Client: The target is a spore coat protein from a Bacillota bacterium: MVQTQGLTPTESWFAHEQLSKEQLCLKKCGIYSNQIQDPQLKGSVQRLIDSCQRHVNALQGIVGQTNM

The starting binder is: SRIEELIKEILKIMENFVKKLKNGEDPEEAFKEFAKDLLEKIEEIKVKDKEEIELGEPIAESEVFDFLEVAFTVLRGFEVMKFFNLPESEFFN

Co-folded model of the target and the binder:
Amino acid sequence: MVQTQGLTPTESWFAHEQLSKEQLCLKKCGIYSNQIQDPQLKGSVQRLIDSCQRHVNALQGIVGQTNM
Amino acid sequence: SRIEELIKEILKIMENFVKKLKNGEDPEEAFKEFAKDLLEKIEEIKVKDKEEIELGEPIAESEVFDFLEVAFTVLRGFEVMKFFNLPESEFFN
Repeated sequence: MVQTQGLTPTESWFAHEQLSKEQLCLKKCGIYSNQIQDPQLKGSVQRLIDSCQRHVNALQGIVGQTNM
Repeated sequence: SRIEELIKEILKIMENFVKKLKNGEDPEEAFKEFAKDLLEKIEEIKVKDKEEIELGEPIAESEVFDFLEVAFTVLRGFEVMKFFNLPESEFFN
């Protein structure tokens, strides 16, 4: 039995799919954040952007561990 | 603006969903309420847009779907962090 270090095929699919979607989220939030004039709302969107960025960083680490 | 109002309402609904999960509520029931809240808010915004269309632009349907996709993606992101046992799973508040 050969086990890859890290992810099963299903887990790899989840990680790659979610990474792709979170990166799209960051792009969309950035575009809409530039259109926001209300400082409090802009701050709230920035917290959402920060969450997405943390997810991207974590998922990139997981995907990077899945070599080959 | 109308897009700012949409974003604010979606963020509020997302925060309520996260609070329900942190309080230990059943995730399936919390997600059903989240989906219900989103659909109801979208309908309210569409009604408001019709009442205000004489004064300005309505919210584009594509923008509504963009923020629905963002909301689901971020919430699924926390679930994925929990699945992989990552520290970022506890960050929306």

Consultant: All structures and binding outcomes here are computational predictions, not measurements.

Client: What do Phe67Ala, Met81Leu and Phe91Val do to the binder?

Consultant: They are predicted to be deleterious. In the starting binder's third helix, Phe67 rests against target Tyr32, and Met81 against target His55 and Leu59; loop residue Phe91 has no consistent partner. The shorter side chains may lose that packing, but this candidate cannot be placed reliably on the target.

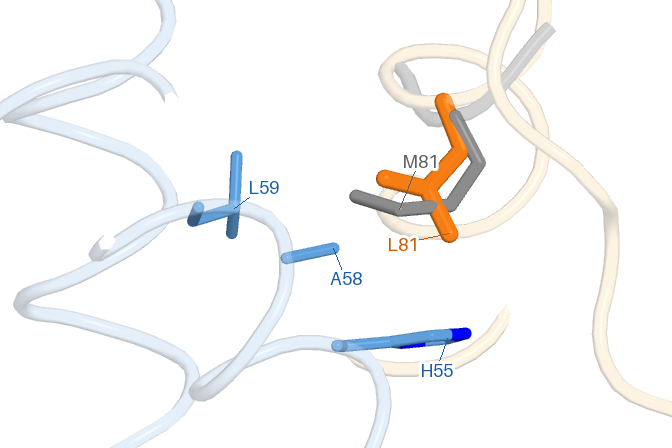
Met81Leu is shown with the old side chain gray, the new one orange, and target His55, Ala58 and Leu59 blue. In every panel, a dashed line is a polar contact in that particular model; only those that persist from model to model count as bonds in the text.

Client: What about Leu11Phe with Phe84Thr?

Consultant: This candidate is predicted to bind worse. Leu11, in the first helix, originally meets target Ser44, while Phe84, in the third, covers target Leu7, Glu11, Ala15 and Ile62. Small, polar threonine probably suits that largely nonpolar patch poorly, though the new arrangement is uncertain.

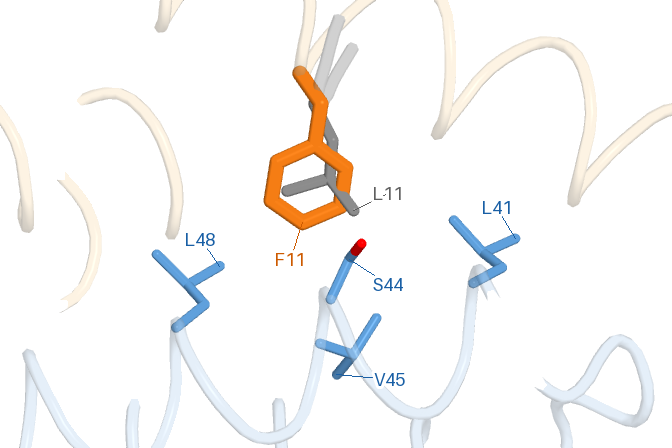
Leu11Phe appears beside target Leu41, Ser44, Val45 and Leu48.

Client: And Glu4Tyr with Glu88Lys?

Consultant: Predicted binding is far worse. The binder's Glu4 normally hydrogen-bonds to the backbone of target Gln37 and Asp38, and its Glu88 lies against target Arg54. No dependable pose emerges, but tyrosine may disrupt those bonds, and lysine may repel the arginine.

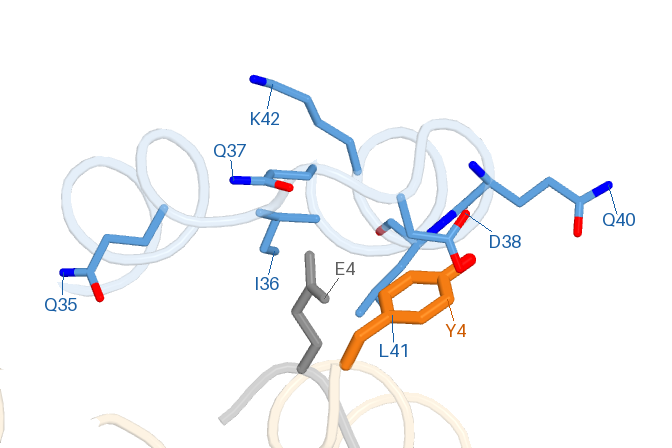
Glu4Tyr is overlaid on the earlier pose, near target Ile36, Gln37 and Asp38.

Client: How do Leu11Ile, Asp49Ser and Glu88Val fare?

Consultant: Together they are predicted to be deleterious. They alter the side chains meeting target Ser44 and Arg54, while the binder's Asp49, in the second helix, has no stable contact to lose. With the new geometry unresolved, the cause is unclear.

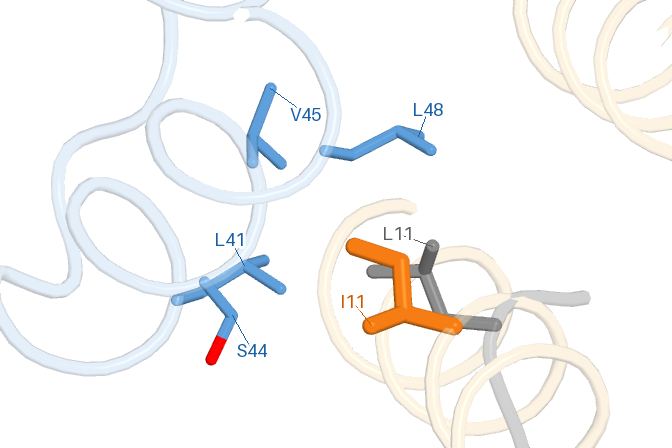
Leu11Ile is drawn with target Leu41, Ser44, Val45 and Leu48.

Client: What of Met14Phe, Arg76Thr, Val80Ser and Phe92Thr?

Consultant: That candidate is expected to bind worse. The binder's Arg76 and Val80 both lean on target Gln18, whereas its Met14 and Phe92 only graze the surface. Smaller replacements could leave Gln18 uncovered, although no trustworthy pose confirms this.

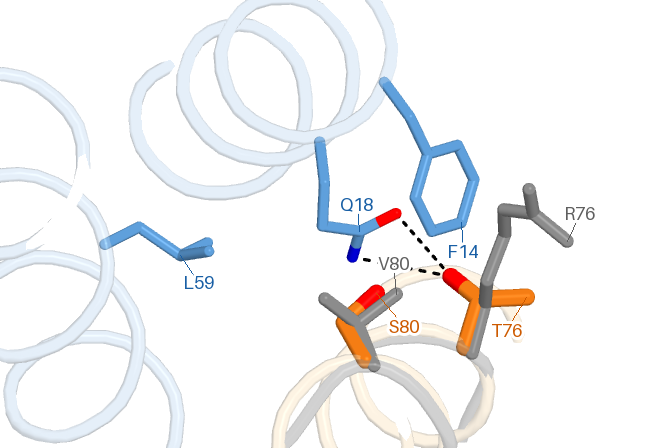
Arg76Thr and Val80Ser appear with target Phe14, Gln18 and Leu59.

Client: And Glu4Ile, Ile7Thr, Glu15Asp and Phe84Leu?

Consultant: These are predicted to be strongly deleterious. Originally, binder Ile7 touches target Ile36, and binder Glu15 skims target Arg47. The new placement is uncertain, but isoleucine cannot reproduce Glu4's side-chain hydrogen bonds, and leucine may cover less of the target than Phe84.

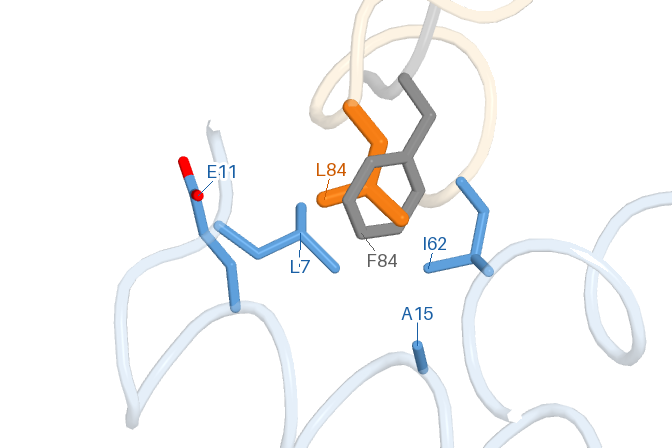
Phe84Leu is shown among target Leu7, Glu11, Ala15 and Ile62.

Client: What happens with Met14Asn and Met81His?

Consultant: The candidate is predicted to bind far worse. These methionines lie near target Leu48 and Leu59, respectively, so polar replacements plausibly mismatch their greasy surroundings. The model offers no firm pose, and the starting design remains the incumbent.

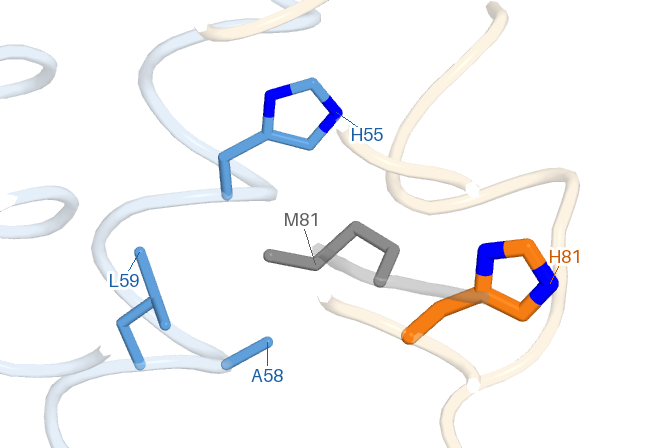
Met81His appears beside target His55, Ala58 and Leu59.

Client: How about Val70Ile with Thr73Tyr?

Consultant: The pair is predicted to be beneficial, and both substitutions enter the incumbent. In the third helix, Ile70 keeps valine's contacts with target Cys25 and Cys29, perhaps filling that space better. Tyr73 retains the backbone hydrogen bond to target Gln18 and contact with Lys21, but loses threonine's packing on Glu22 and Cys25. These contacts do not clearly explain the gain.

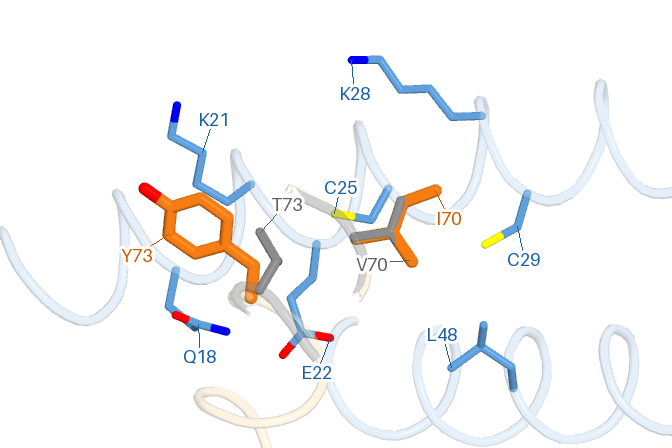
Thr73Tyr and Val70Ile are drawn with target Gln18, Lys21, Cys25 and Cys29.

Client: What about Glu63Met, Val74Gln, Phe83His and Glu90Leu?

Consultant: This candidate is predicted to bind far better and becomes the incumbent. Gln74 still touches target Leu48 and adds hydrogen bonds to Glu22 and His55, which valine's side chain cannot make. His83 hydrogen-bonds to target Glu11 and meets Phe14, while Met63 reaches target Gln35 as well as Tyr32. In the binder's tail, Leu90 settles against target Arg54 and Ala58, with backbone hydrogen bonds to Ser51, Arg54 and His55, where glutamate hardly made contact. Satisfied polar groups and an anchored tail probably help, but no single substitution can take the credit.

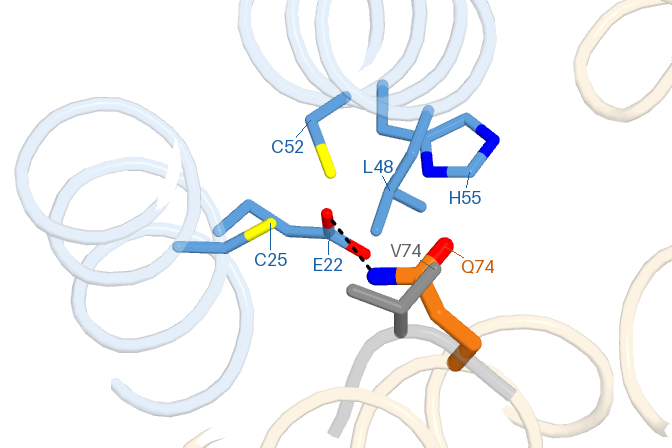
Val74Gln is shown with target Glu22, Leu48, Cys52 and His55.

Client: And Gly77Thr with Leu90Gln?

Consultant: They are predicted to be deleterious. Thr77, in the third helix, gains hydrogen bonds to target Gln18 and Glu22. However, Gln90 loses leucine's packing and keeps only the backbone bond to target Arg54. A looser tail may outweigh the added bonds.

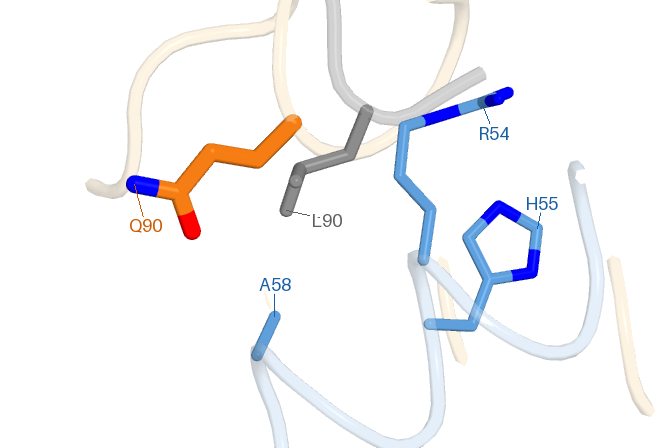
Leu90Gln appears beside target Arg54, His55 and Ala58.

Client: What do Gln74His, Arg76Ser and Phe84Met do?

Consultant: They make predicted binding far worse. His74 touches more target residues but trades the hydrogen bond with His55 for one with Ser51. Ser76 loses arginine's bond to target Gln18, Met84 misses target Glu11 and Phe14, and neighboring His83 loses its bond to Glu11. The extra contacts apparently cannot compensate.

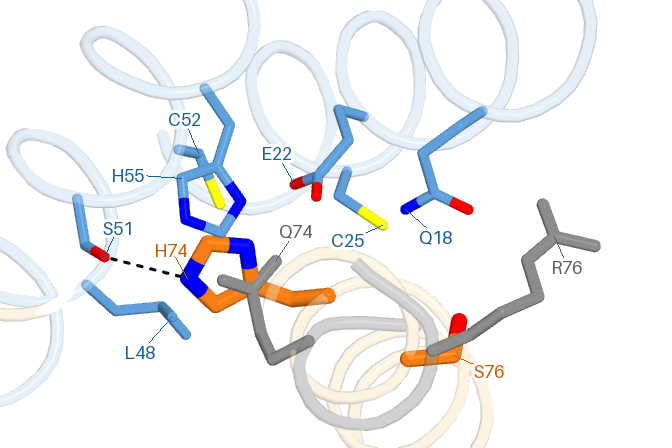
Gln74His and Arg76Ser are drawn with target Gln18, Glu22, Ser51 and His55.

Client: How do Lys8Arg and Met81Gly compare with the incumbent?

Consultant: They are predicted to be strongly deleterious. In the first helix, Arg8 preserves the salt bridge to target Asp38 but loses contact with Leu41. Gly81 gives up the packing on target His55 and Leu59, and binder Gln74's bond to His55 also disappears. Glycine may both leave a gap and destabilize the helix.

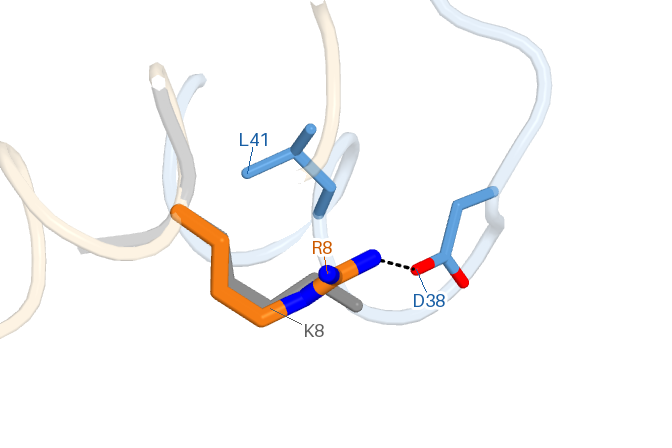
Lys8Arg is shown near target Asp38 and Leu41.

Client: And Leu11Met, Ile42Arg and Ser62Lys?

Consultant: This candidate is predicted to bind better, so all three join the incumbent. Met11 keeps target Ser44 and exchanges Leu41 and Val45 for Leu48, perhaps because its flexible chain reaches farther. Arg42, in the second helix, has no consistent target partner, and Lys62 approaches target Lys28, a potentially repulsive pairing. Which substitution helps remains unresolved.

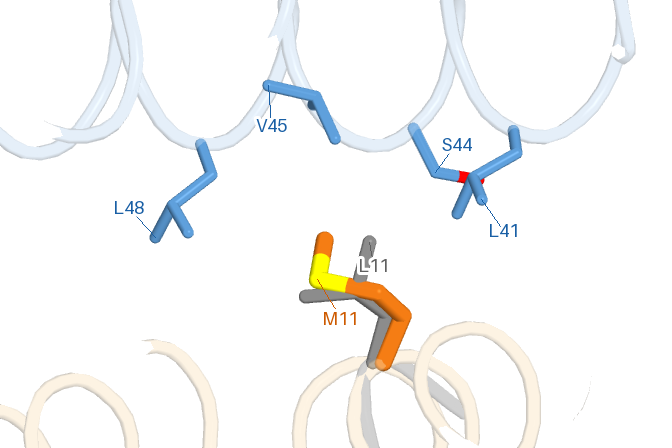
Leu11Met appears with target Leu41, Ser44, Val45 and Leu48.

Client: What about Tyr73Lys with Leu90Ile?

Consultant: The expected effect is deleterious. Lys73 keeps tyrosine's contacts with target Gln18 and Lys21, but Ile90 only brushes target Arg54, His55 and Ala58. Branching next to the backbone may fit poorly here, even though binder Phe91 picks up backbone bonds to target Ser51 and His55.

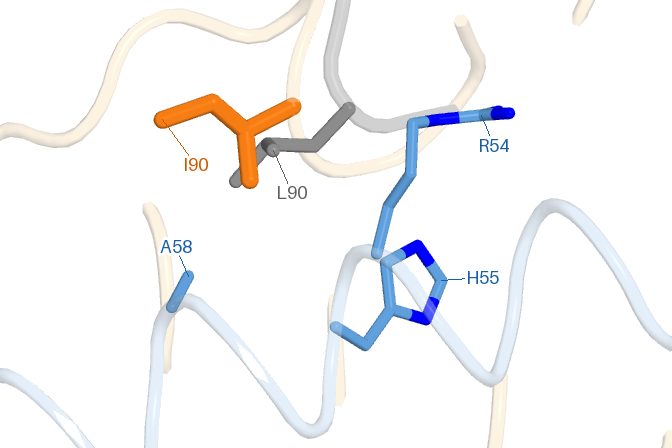
Leu90Ile is drawn beside target Arg54, His55 and Ala58.

Client: And Met81Val with Leu90Met?

Consultant: Worse binding is predicted. Val81 seems too short to reach target His55 and Leu59. Met90 keeps target Ala58 but loses the Arg54 packing and leucine's backbone bonds, suggesting that hydrophobicity alone is not enough at either position.

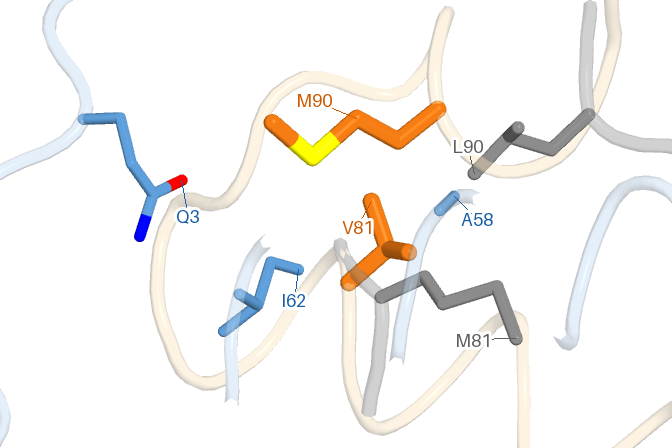
Leu90Met and Met81Val appear near target Gln3, Ala58 and Ile62, with the old binder overlaid on the new pose.

Client: What do Glu4Asp and Met63Tyr do?

Consultant: The candidate is predicted to bind far worse. Yet Asp4 keeps the hydrogen bonds to the backbone of target Gln37 and Asp38, and Tyr63 touches target Tyr32 while hydrogen-bonding to Gln35. Binder Lys8 and Met14 lose their packing on target Asp38 and Leu48, respectively. The shorter aspartate may shift the first helix, but the contacts hardly explain so large a drop.

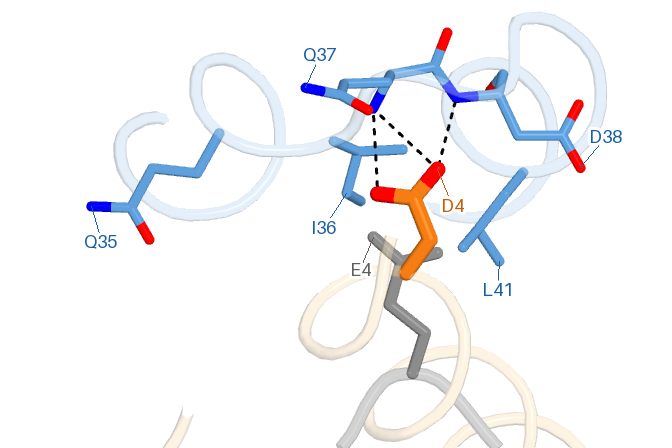
Glu4Asp is shown with target Ile36, Gln37, Asp38 and Leu41.

Client: Which design comes out best overall?

Consultant: The incumbent carrying Leu11Met, Ile42Arg, Ser62Lys, Glu63Met, Val70Ile, Thr73Tyr, Val74Gln, Phe83His and Glu90Leu. It is predicted to bind far better than the start, with a confidently modelled interface.

Its sequence is: SRIEELIKEIMKIMENFVKKLKNGEDPEEAFKEFAKDLLEKREEIKVKDKEEIELGEPIAEKMVFDFLEIAFYQLRGFEVMKHFNLPESLFFN

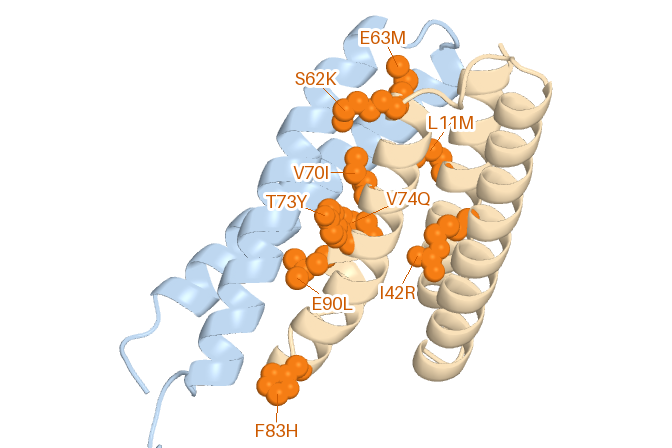
The final complex shows the target in pale blue and the binder in pale orange, with side chains changed from the start as orange spheres.

Client: So what does this target want from a binder?

Consultant: The predictions favor well-fitted nonpolar packing interspersed with hydrogen bonds, though each preference is inferred from grouped substitutions. In the binder's first helix, they favor Glu4 against the target's Gln37 and Asp38 backbone, Lys8 pairing with Asp38, and flexible Met11 on target Leu48.

Along the third helix, Met63 and aromatic Phe67 cover target Tyr32, acidic Asp66 pairs with target Lys28, and Ile70 and Tyr73 meet target Cys25 and Lys21. Polar Gln74 suits target Glu22 and His55, as His83 suits target Glu11. The favored nonpolar anchors are long Met81, aromatic Phe84 and, in the tail, Leu90.

The predictions argue against replacing binder Glu4, Met81, Phe84 or Leu90, even with similar residues, and against sacrificing their packing for extra contacts elsewhere.